# Designing an antibody against a Paenibacillus spore coat protein

A phenylalanine on a loop between helical stretches marks this site on the target, a spore coat protein from Paenibacillus. The binder is an antibody Fv, numbered sequentially along each chain. All structures and outcomes here are model predictions, and none comes from an experiment.

Target sequence: MSDANQNSNEQSDFTKSNEDATQPVHLTQGEINALQKAILFLKFECEETESLLYSGSPLLNSVLEKVRDVSAFGEYAKELHSRPNEHAERFMRTKLERSYAEEIAPRERTEDQKIDILTSCMYPYPVK

Starting antibody: VH: QVQLTESGPGLVAPSQSLSITCTVSGFSFSKSMMHWVRQPPGKGLEWLVVIDKNGYAAYNSALKSRLSISKDNSKSQVFLKMNSLQTDDTAMYYCARLGSKDYWGQGTTLTVSS VL: DIELTQSPATLSVTPGDSVSLSCRASQSINDYLHWYQQKSHESPRLLIKYASTLESGIPSRFSGSGSGTDFTLSINSVETEDFGMYFCQQSLNVQATFGGGTKLEIK

Predicted structure:
Amino acid sequence: MSDANQNSNEQSDFTKSNEDATQPVHLTQGEINALQKAILFLKFECEETESLLYSGSPLLNSVLEKVRDVSAFGEYAKELHSRPNEHAERFMRTKLERSYAEEIAPRERTEDQKIDILTSCMYPYPVK
Amino acid sequence: QVQLTESGPGLVAPSQSLSITCTVSGFSFSKSMMHWVRQPPGKGLEWLVVIDKNGYAAYNSALKSRLSISKDNSKSQVFLKMNSLQTDDTAMYYCARLGSKDYWGQGTTLTVSS
Amino acid sequence: DIELTQSPATLSVTPGDSVSLSCRASQSINDYLHWYQQKSHESPRLLIKYASTLESGIPSRFSGSGSGTDFTLSINSVETEDFGMYFCQQSLNVQATFGGGTKLEIK
Repeated sequence: MSDANQNSNEQSDFTKSNEDATQPVHLTQGEINALQKAILFLKFECEETESLLYSGSPLLNSVLEKVRDVSAFGEYAKELHSRPNEHAERFMRTKLERSYAEEIAPRERTEDQKIDILTSCMYPYPVK
Repeated sequence: QVQLTESGPGLVAPSQSLSITCTVSGFSFSKSMMHWVRQPPGKGLEWLVVIDKNGYAAYNSALKSRLSISKDNSKSQVFLKMNSLQTDDTAMYYCARLGSKDYWGQGTTLTVSS
Repeated sequence: DIELTQSPATLSVTPGDSVSLSCRASQSINDYLHWYQQKSHESPRLLIKYASTLESGIPSRFSGSGSGTDFTLSINSVETEDFGMYFCQQSLNVQATFGGGTKLEIK
């Protein structure tokens, strides 16, 4: 049997945000830990510049924040993340510089755009 | 006024089990991480275990098989249990809140002797 | 596991001397290194947090420095009440590892 033909796209501006609807997922603490480790590896340990497709993802950053809020010792982790991480920032800046140098058709970027990119890639750590 | 008070058996025989209680007042116990740390006579500080606000624990890897920790938020109490006691478990046992506001109890002495 | 190695094990000095105590971590812990003082029959007392931040109520003759793997606690003009044990402790992870301690004693 088909569901109702009702489509939220028939409504005002809110139809454009259907992709933002949440779906419940039940994860163990081990699965949460594995997910956190995988995202942090992509950002701060993976040297391949293709990892930047994921490192700067606002959606993966949102996932990282959400799973941290429910993880074991999550408040402790949040405290650590609130402080600068020199090694992580140096790693990320180097990776971004390599990525820019690899571009076949170099793009013009404002200083604000470069800072925004770095900030997204650096999450959960602040940029100095 | 912050107070952490350890209470334990004092003297136990080898191979027996230890149970120590830390009673807390003066800060939000239910939202705090609580640690246990011991100090053998004349020796340094040895971290044992931590429990977070939700009851998740992390243990000293060398002692993990013998340790457990739990808490009761309604009584503001955290509990340390240690099995298979030996004479080298003789120590002062402290509960502590570490971090931005650092608080230690006065400790309770455990002697493991026949 | 992160290990902290303190040196020297014992330091004998005369009041008025200036001293430095060393703590070395087995891996980088950034500035997540804290210093404690423990006098005979007392609980440990926090002196320095995050390598160099003096805790409230601690005399200014105490100072801390370092980052990464090498850290130093300095006492400028040791006073008689400063004799006792000093421990470093790391907080890069939840396992609050302590160093083996340095005993500061009167010469």

At the start, heavy M33, V50, D52 and A58 and light V94 surround that phenylalanine, target F73, while light CDR-L3 hydrogen-bonds to target Y76. Each variant is compared with the baseline, the best design so far.

## 1. Heavy N54Q and light Y32H

Does this pair leave binding intact? Yes, and it is predicted to improve it.

In CDR-H2, heavy N54 has no steady contact, but the longer glutamine hydrogen-bonds to the backbone of target V70 and S71. In CDR-L1, light H32 gives up tyrosine's bond to the target L80 backbone and rests against L80 and R83. The light L92 backbone also gains a bond to target Y76. Either mutation may help, and both enter the baseline.

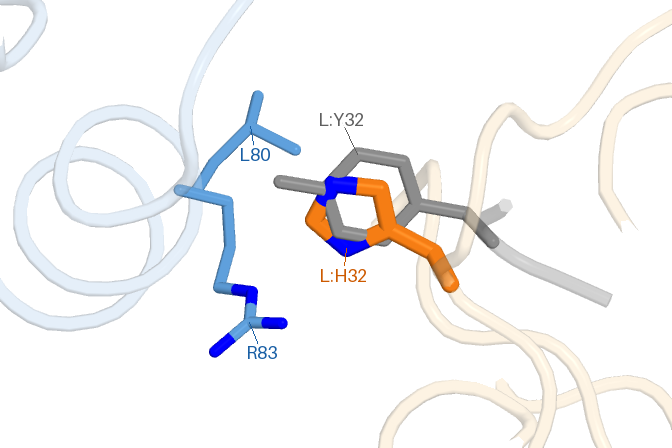
Light Y32H beside target L80 and R83, with the old side chain gray, the new one orange and target residues blue. Each close-up shows one of several predicted models, with close polar atoms joined by dashes; the text goes by what most predictions agree on, which may be fewer bonds.

## 2. Heavy G99R and light T53E

Are these mutations harmful or helpful? Helpful, according to the prediction.

Heavy G99 in CDR-H3 hardly reaches target E79, and light T53 in CDR-L2 has no steady partner. Now heavy R99 forms a salt bridge with E79, and light E53 forms one with target R83. Complementary charge probably explains the gain, and both are kept.

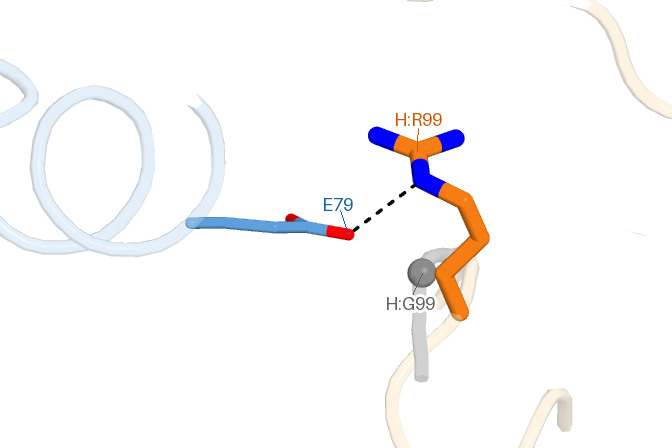
Heavy G99R with target E79.

## 3. Light A51T/N93S

Should this variant bind worse than the baseline? No, it is expected to bind about the same.

Light position 51 makes no steady contact either way. Light 93 bonds to target Y76 through its backbone, which serine does equally well. Light V94 adds a similar bond without evident benefit, and the baseline stays.

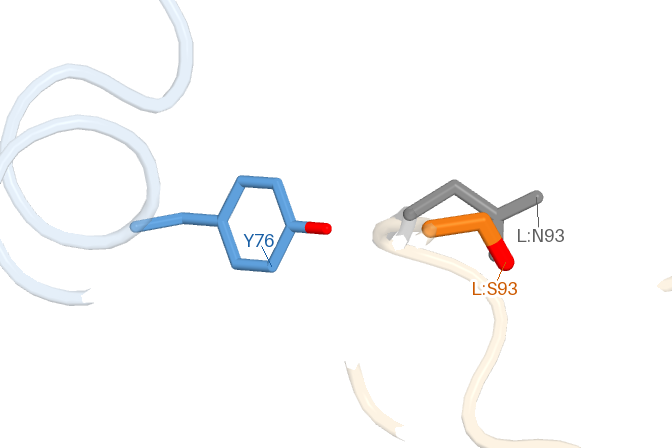
Light N93S with target Y76.

## 4. Heavy Q54F/R99Y

Does this pair damage the interface? No, predicted binding holds.

Heavy F54 lies against target V70 and S71 instead of hydrogen-bonding to them. Heavy Y99 trades the E79 salt bridge for packing on target Y76. Heavy S100 picks up E79 and light V94 bonds to Y76, while heavy K53 stops packing on target E75. Gains and losses seem to cancel, so neither mutation is kept.

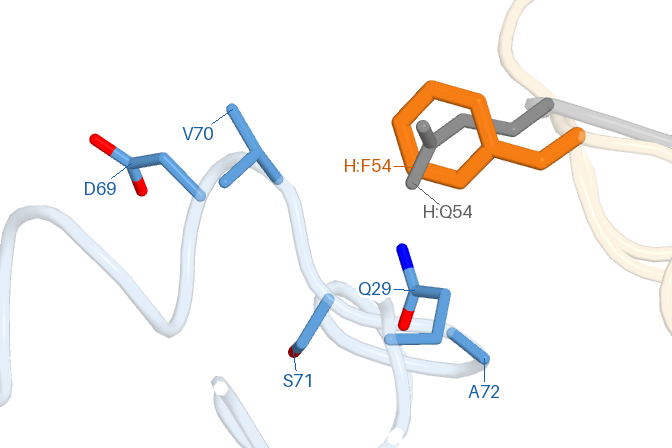
Heavy Q54F near target Q29, D69, V70, S71 and A72.

## 5. Light L92G/N93S

Do these mutations weaken the interaction? No, the modelled interaction tightens.

Both CDR-L3 positions keep their backbone bonds to target Y76, so the contacts do not explain the gain. Glycine may let the loop settle more comfortably, since N93S brought no gain in variant 3, but it is not tested alone. Both join the baseline.

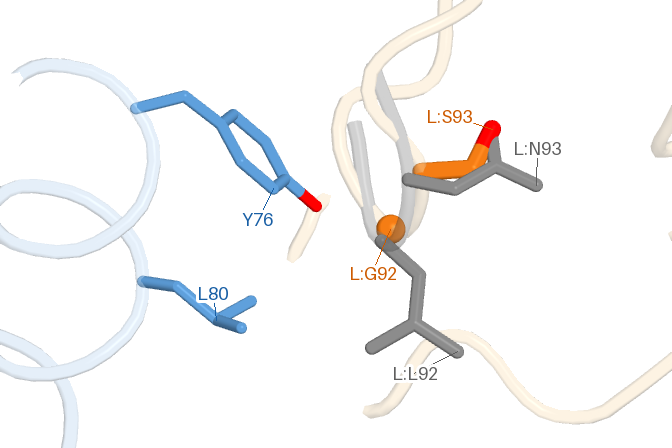
Light L92G/N93S with target Y76 and L80.

## 6. Heavy Y56T and light Y50R

Should this combination be avoided? Yes, predicted binding drops sharply.

Heavy Y56 in CDR-H2 packs on target Q29 and A72, whereas the smaller threonine touches A72 and F73. Light Y50 in CDR-L2 hydrogen-bonds to target E79 and lies against E79 and R83. Arginine gains a salt bridge with E79 but brings positive charge close to R83. Repulsion and lost packing may both contribute. The baseline stays.

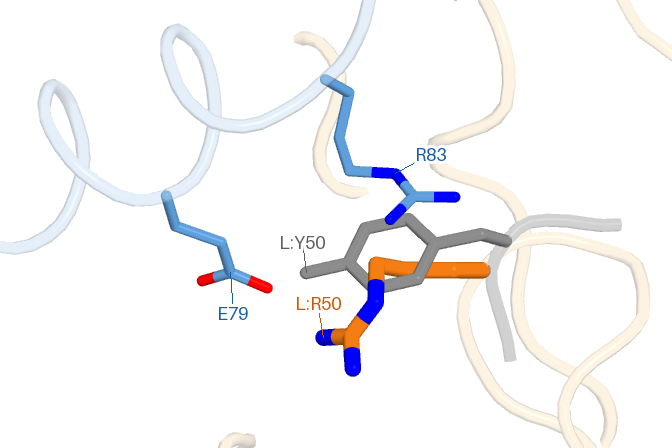
Light Y50R with target E79 and R83.

## 7. Heavy Y56V and light G92D

Does this pair leave binding intact? No, it is predicted to impair it.

Heavy V56 also misses target Q29, and heavy K53 loses its packing on target E75. Light D92 keeps the backbone bond to target Y76, but adds charge and removes glycine's flexibility. Either mutation could be responsible, and both are dropped.

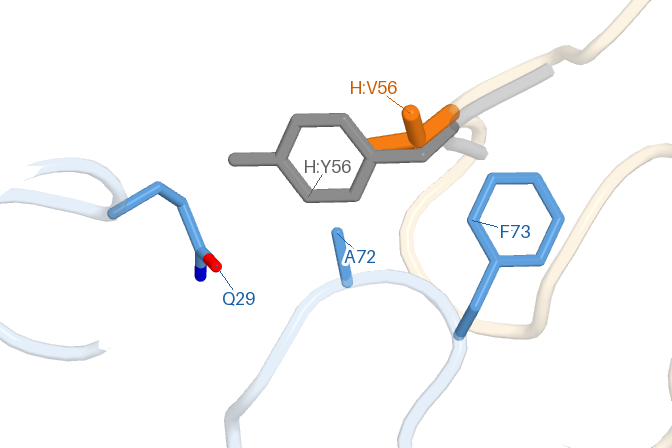
Heavy Y56V with target Q29, A72 and F73.

## 8. Heavy K31F/A57S

Is this pair harmful or helpful? Very harmful, the prediction suggests.

Heavy K31 in CDR-H1 and A57 in CDR-H2 only graze target E75 and F73, respectively. The variant docks differently, with heavy F31 on target E50 and L53 and heavy S57 just reaching target I104. An exposed aromatic ring may favor another patch, though its role is not isolated. The baseline stays.

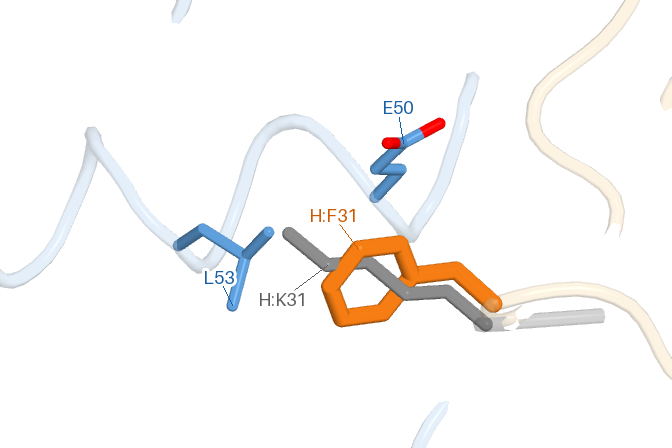
Heavy K31F with target E50 and L53, the old binder laid onto the new pose.

## 9. Heavy Y56M and light Y50F

Should this variant bind worse than the baseline? No, the computed outcome is about the same.

Heavy M56 loses target Q29 but packs on A72 and F73, so the Q29 contact appears dispensable here. Light F50 loses the hydroxyl's bond to target E79 while its ring still covers E79 and R83. Preserved nonpolar bulk may suffice, or the two effects may offset each other. Neither is carried forward.

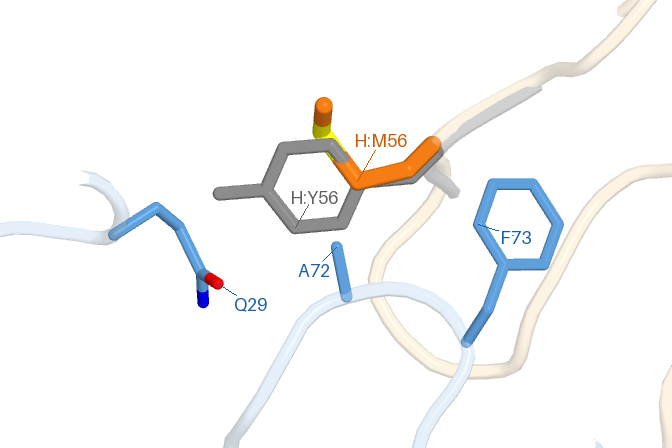
Heavy Y56M with target Q29, A72 and F73.

## 10. Heavy Y56Q/A57H and light D31E

Do these mutations damage the interface? Yes, predicted binding suffers.

Heavy Q56 touches target A72 and F73, as methionine does, but is more polar. Heavy H57 remains at the fringe of F73. Light E31 in CDR-L1 keeps the salt bridge with target R83 and adds packing. Losing the ring at heavy 56 is a plausible but unproven cause, and all are discarded.

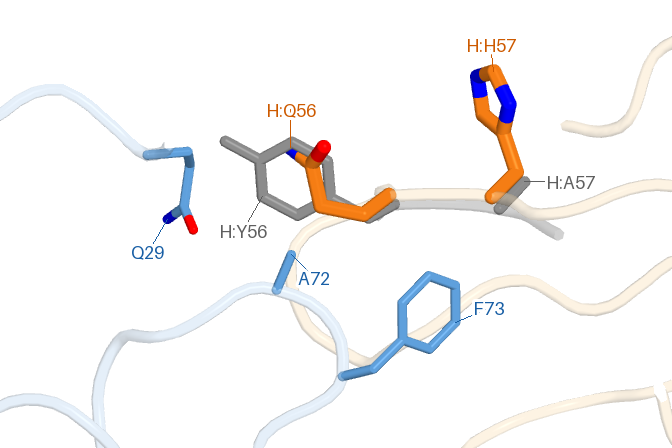
Heavy Y56Q/A57H with target Q29, A72 and F73.

## 11. Heavy V50I/D52Y/K53R

Does this trio weaken the interaction? Yes, severely in the prediction.

In the baseline, heavy V50 and D52 press against target F73, D52 hydrogen-bonds to its backbone, and heavy K53 lies on target E75. The variant cannot be placed reliably, so its contacts are unknown. Larger side chains may crowd the space around F73. The baseline stays.

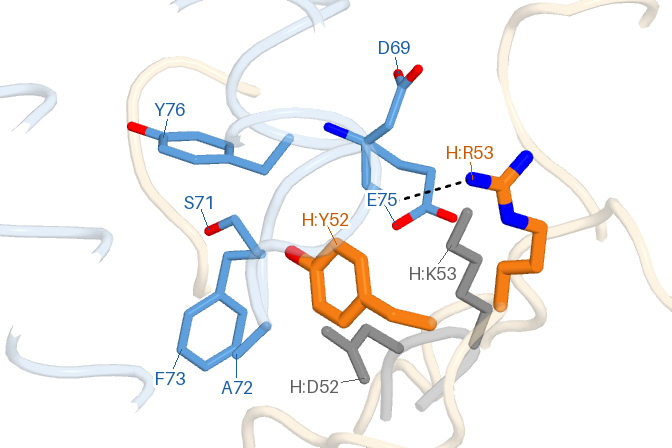
Heavy D52Y/K53R near target D69, S71, A72, F73, E75 and Y76.

## 12. Heavy Y56F and light H32D

Should this combination be avoided? Yes, binding is expected to drop.

Heavy F56 retains target Q29 and A72 and adds F73. Light D32 scarcely reaches target L80 and R83, where histidine packs. That loss is the likelier cause, suggesting that an acid near R83 cannot replace a ring here. Neither mutation is kept.

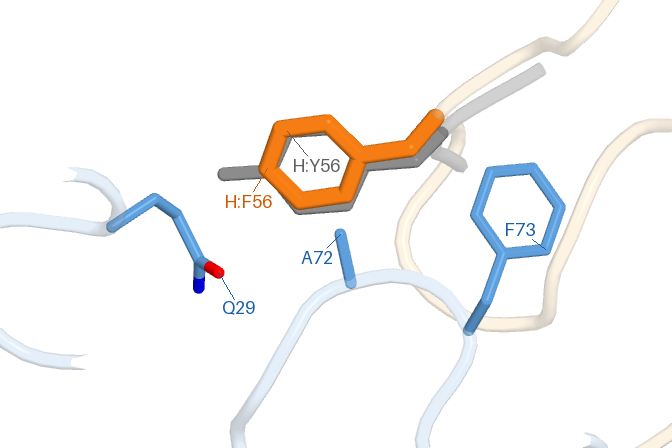
Heavy Y56F with target Q29, A72 and F73.

## 13. Heavy Q54V and light S91D

Does this pair leave binding intact? No, modelled binding is impaired.

Heavy V54 loses the bonds to target V70 and S71 and, unlike phenylalanine, offers no packing in return. Light D91 in CDR-L3 keeps its backbone bond to target Y76 but puts an acid near target E79. Both could cost something, and the baseline stays.

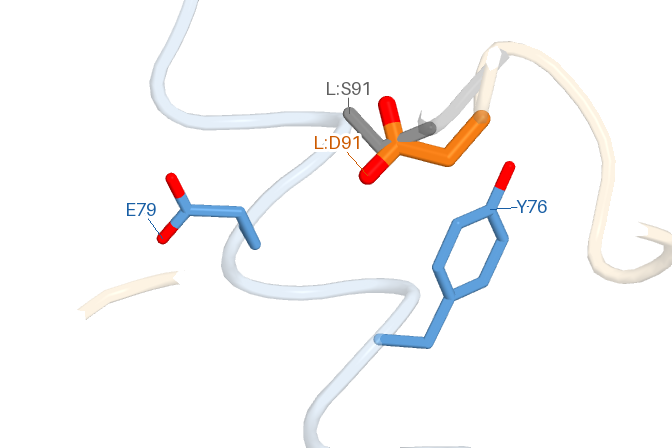
Light S91D with target Y76 and E79.

## 14. Light D31L/Y50F/S93Q

Is this trio harmful or helpful? Helpful, the model suggests.

Light L31 gives up the salt bridge with target R83 and only brushes R83 and P84. Light F50 packs on target E79 and R83 without tyrosine's hydrogen bond, and light Q93 keeps the backbone bond to target Y76. Meanwhile, light H32 gains a bond to the target L80 backbone, and light S91 gains one to E79. These neighboring bonds may outweigh the losses. All three enter the baseline.

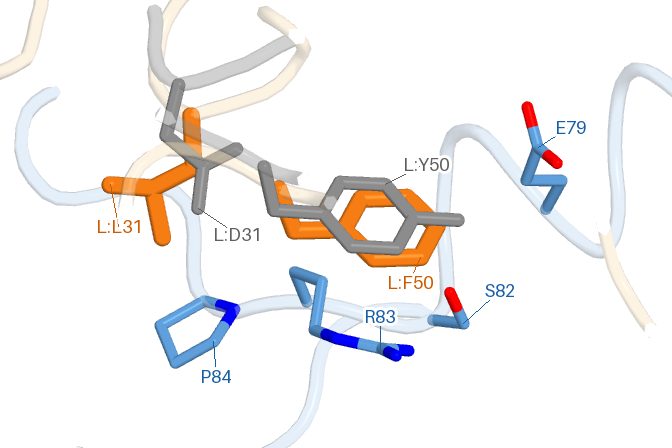
Light D31L/Y50F with target E79, S82, R83 and P84.

## 15. Heavy D52N and light S91L

Should this variant bind worse than the baseline? Yes, it is predicted to bind far worse.

Heavy N52 still touches target F73, but its hydrogen bond moves from the backbone of F73 to that of A72. Heavy Q54 loses both its bonds, and heavy M33 leaves target E75. Light L91, lacking a hydroxyl, loses the bond to target E79. New contacts between heavy R99 and target Y76 apparently cannot compensate. Both mutations are dropped.

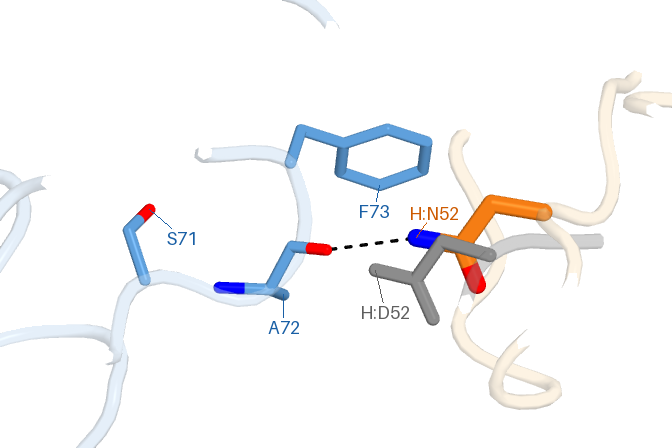
Heavy D52N with target S71, A72 and F73.

## 16. Heavy Y56N/A57Y and light F50E

Do these mutations damage the interface? Yes, predicted binding suffers badly.

Heavy N56 loses target Q29, and heavy Y57 adds bulk while hardly meeting F73. Light E50 touches target R83 but leaves E79, perhaps repelled by its like charge. The bonds from light H32 to target L80 and from light S91 to E79 also disappear. The baseline stays.

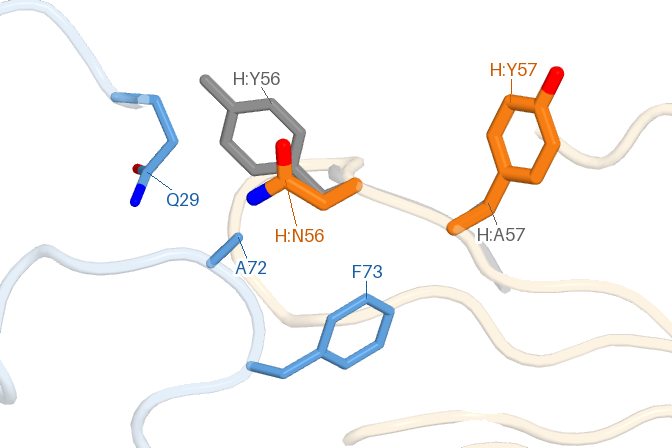
Heavy Y56N/A57Y with target Q29, A72 and F73.

## 17. Heavy D52K/Y56F

Does this pair weaken the interaction? Yes, the predicted loss is large.

No trustworthy complex emerges. Heavy F56 preserves its packing in variant 12, so suspicion falls on heavy K52. A long, positive side chain cannot accept a hydrogen bond from the target F73 backbone as aspartate can. Neither mutation is kept.

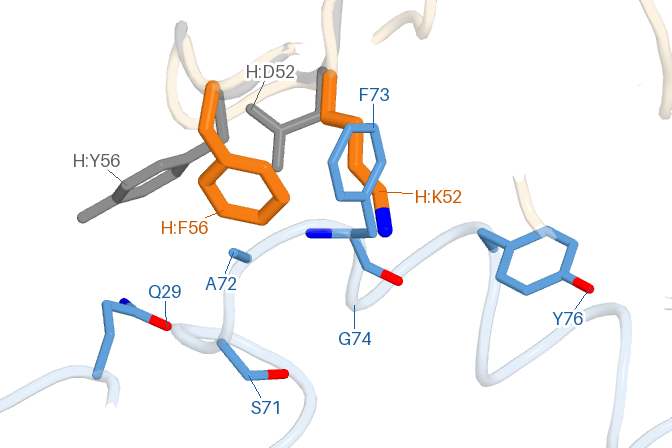
Heavy D52K/Y56F laid onto the earlier design's pose, near target Q29, S71, A72, F73, G74 and Y76.

## What the target wants from a binder

Variant 14 is the best design, carrying heavy N54Q/G99R and light D31L/Y32H/Y50F/T53E/L92G/N93Q. It is predicted to bind far better than the start, with a confidently modelled interface.

Final antibody: VH: QVQLTESGPGLVAPSQSLSITCTVSGFSFSKSMMHWVRQPPGKGLEWLVVIDKQGYAAYNSALKSRLSISKDNSKSQVFLKMNSLQTDDTAMYYCARLRSKDYWGQGTTLTVSS VL: DIELTQSPATLSVTPGDSVSLSCRASQSINLHLHWYQQKSHESPRLLIKFASELESGIPSRFSGSGSGTDFTLSINSVETEDFGMYFCQQSGQVQATFGGGTKLEIK

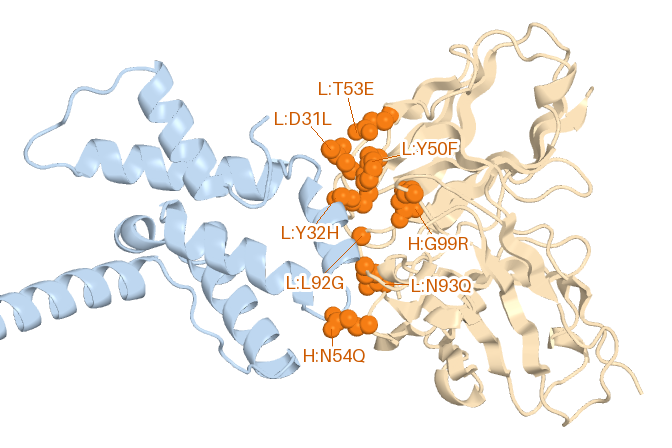
The final complex, with the target pale blue, the binder pale orange and side chains that differ from the start as orange spheres.

The predictions favor enclosing target F73 with heavy M33, V50 and A58 and light V94, while heavy D52 holds its backbone. Heavy 56 appears to suit tyrosine and tolerate methionine. Heavy 54 seems to need enough reach to meet target V70 and S71.

Target Y76 is held by the CDR-L3 backbone, with a small hydroxyl side chain favored at light 91, glycine at 92 and some freedom at 93. The preferred charge pairs are heavy K53 with target E75, heavy R99 with E79, and light E53 with R83. Rings at light 32 and 50 cover target L80, E79 and R83.

The predictions disfavor replacing heavy D52, shrinking heavy 56 to a small or polar residue, charging light 50, and placing aspartate at light 32, 91 or 92. Heavy K31F/A57S, which shifts the pose, also fares poorly. Because every variant combines mutations, these preferences for individual positions remain inferences.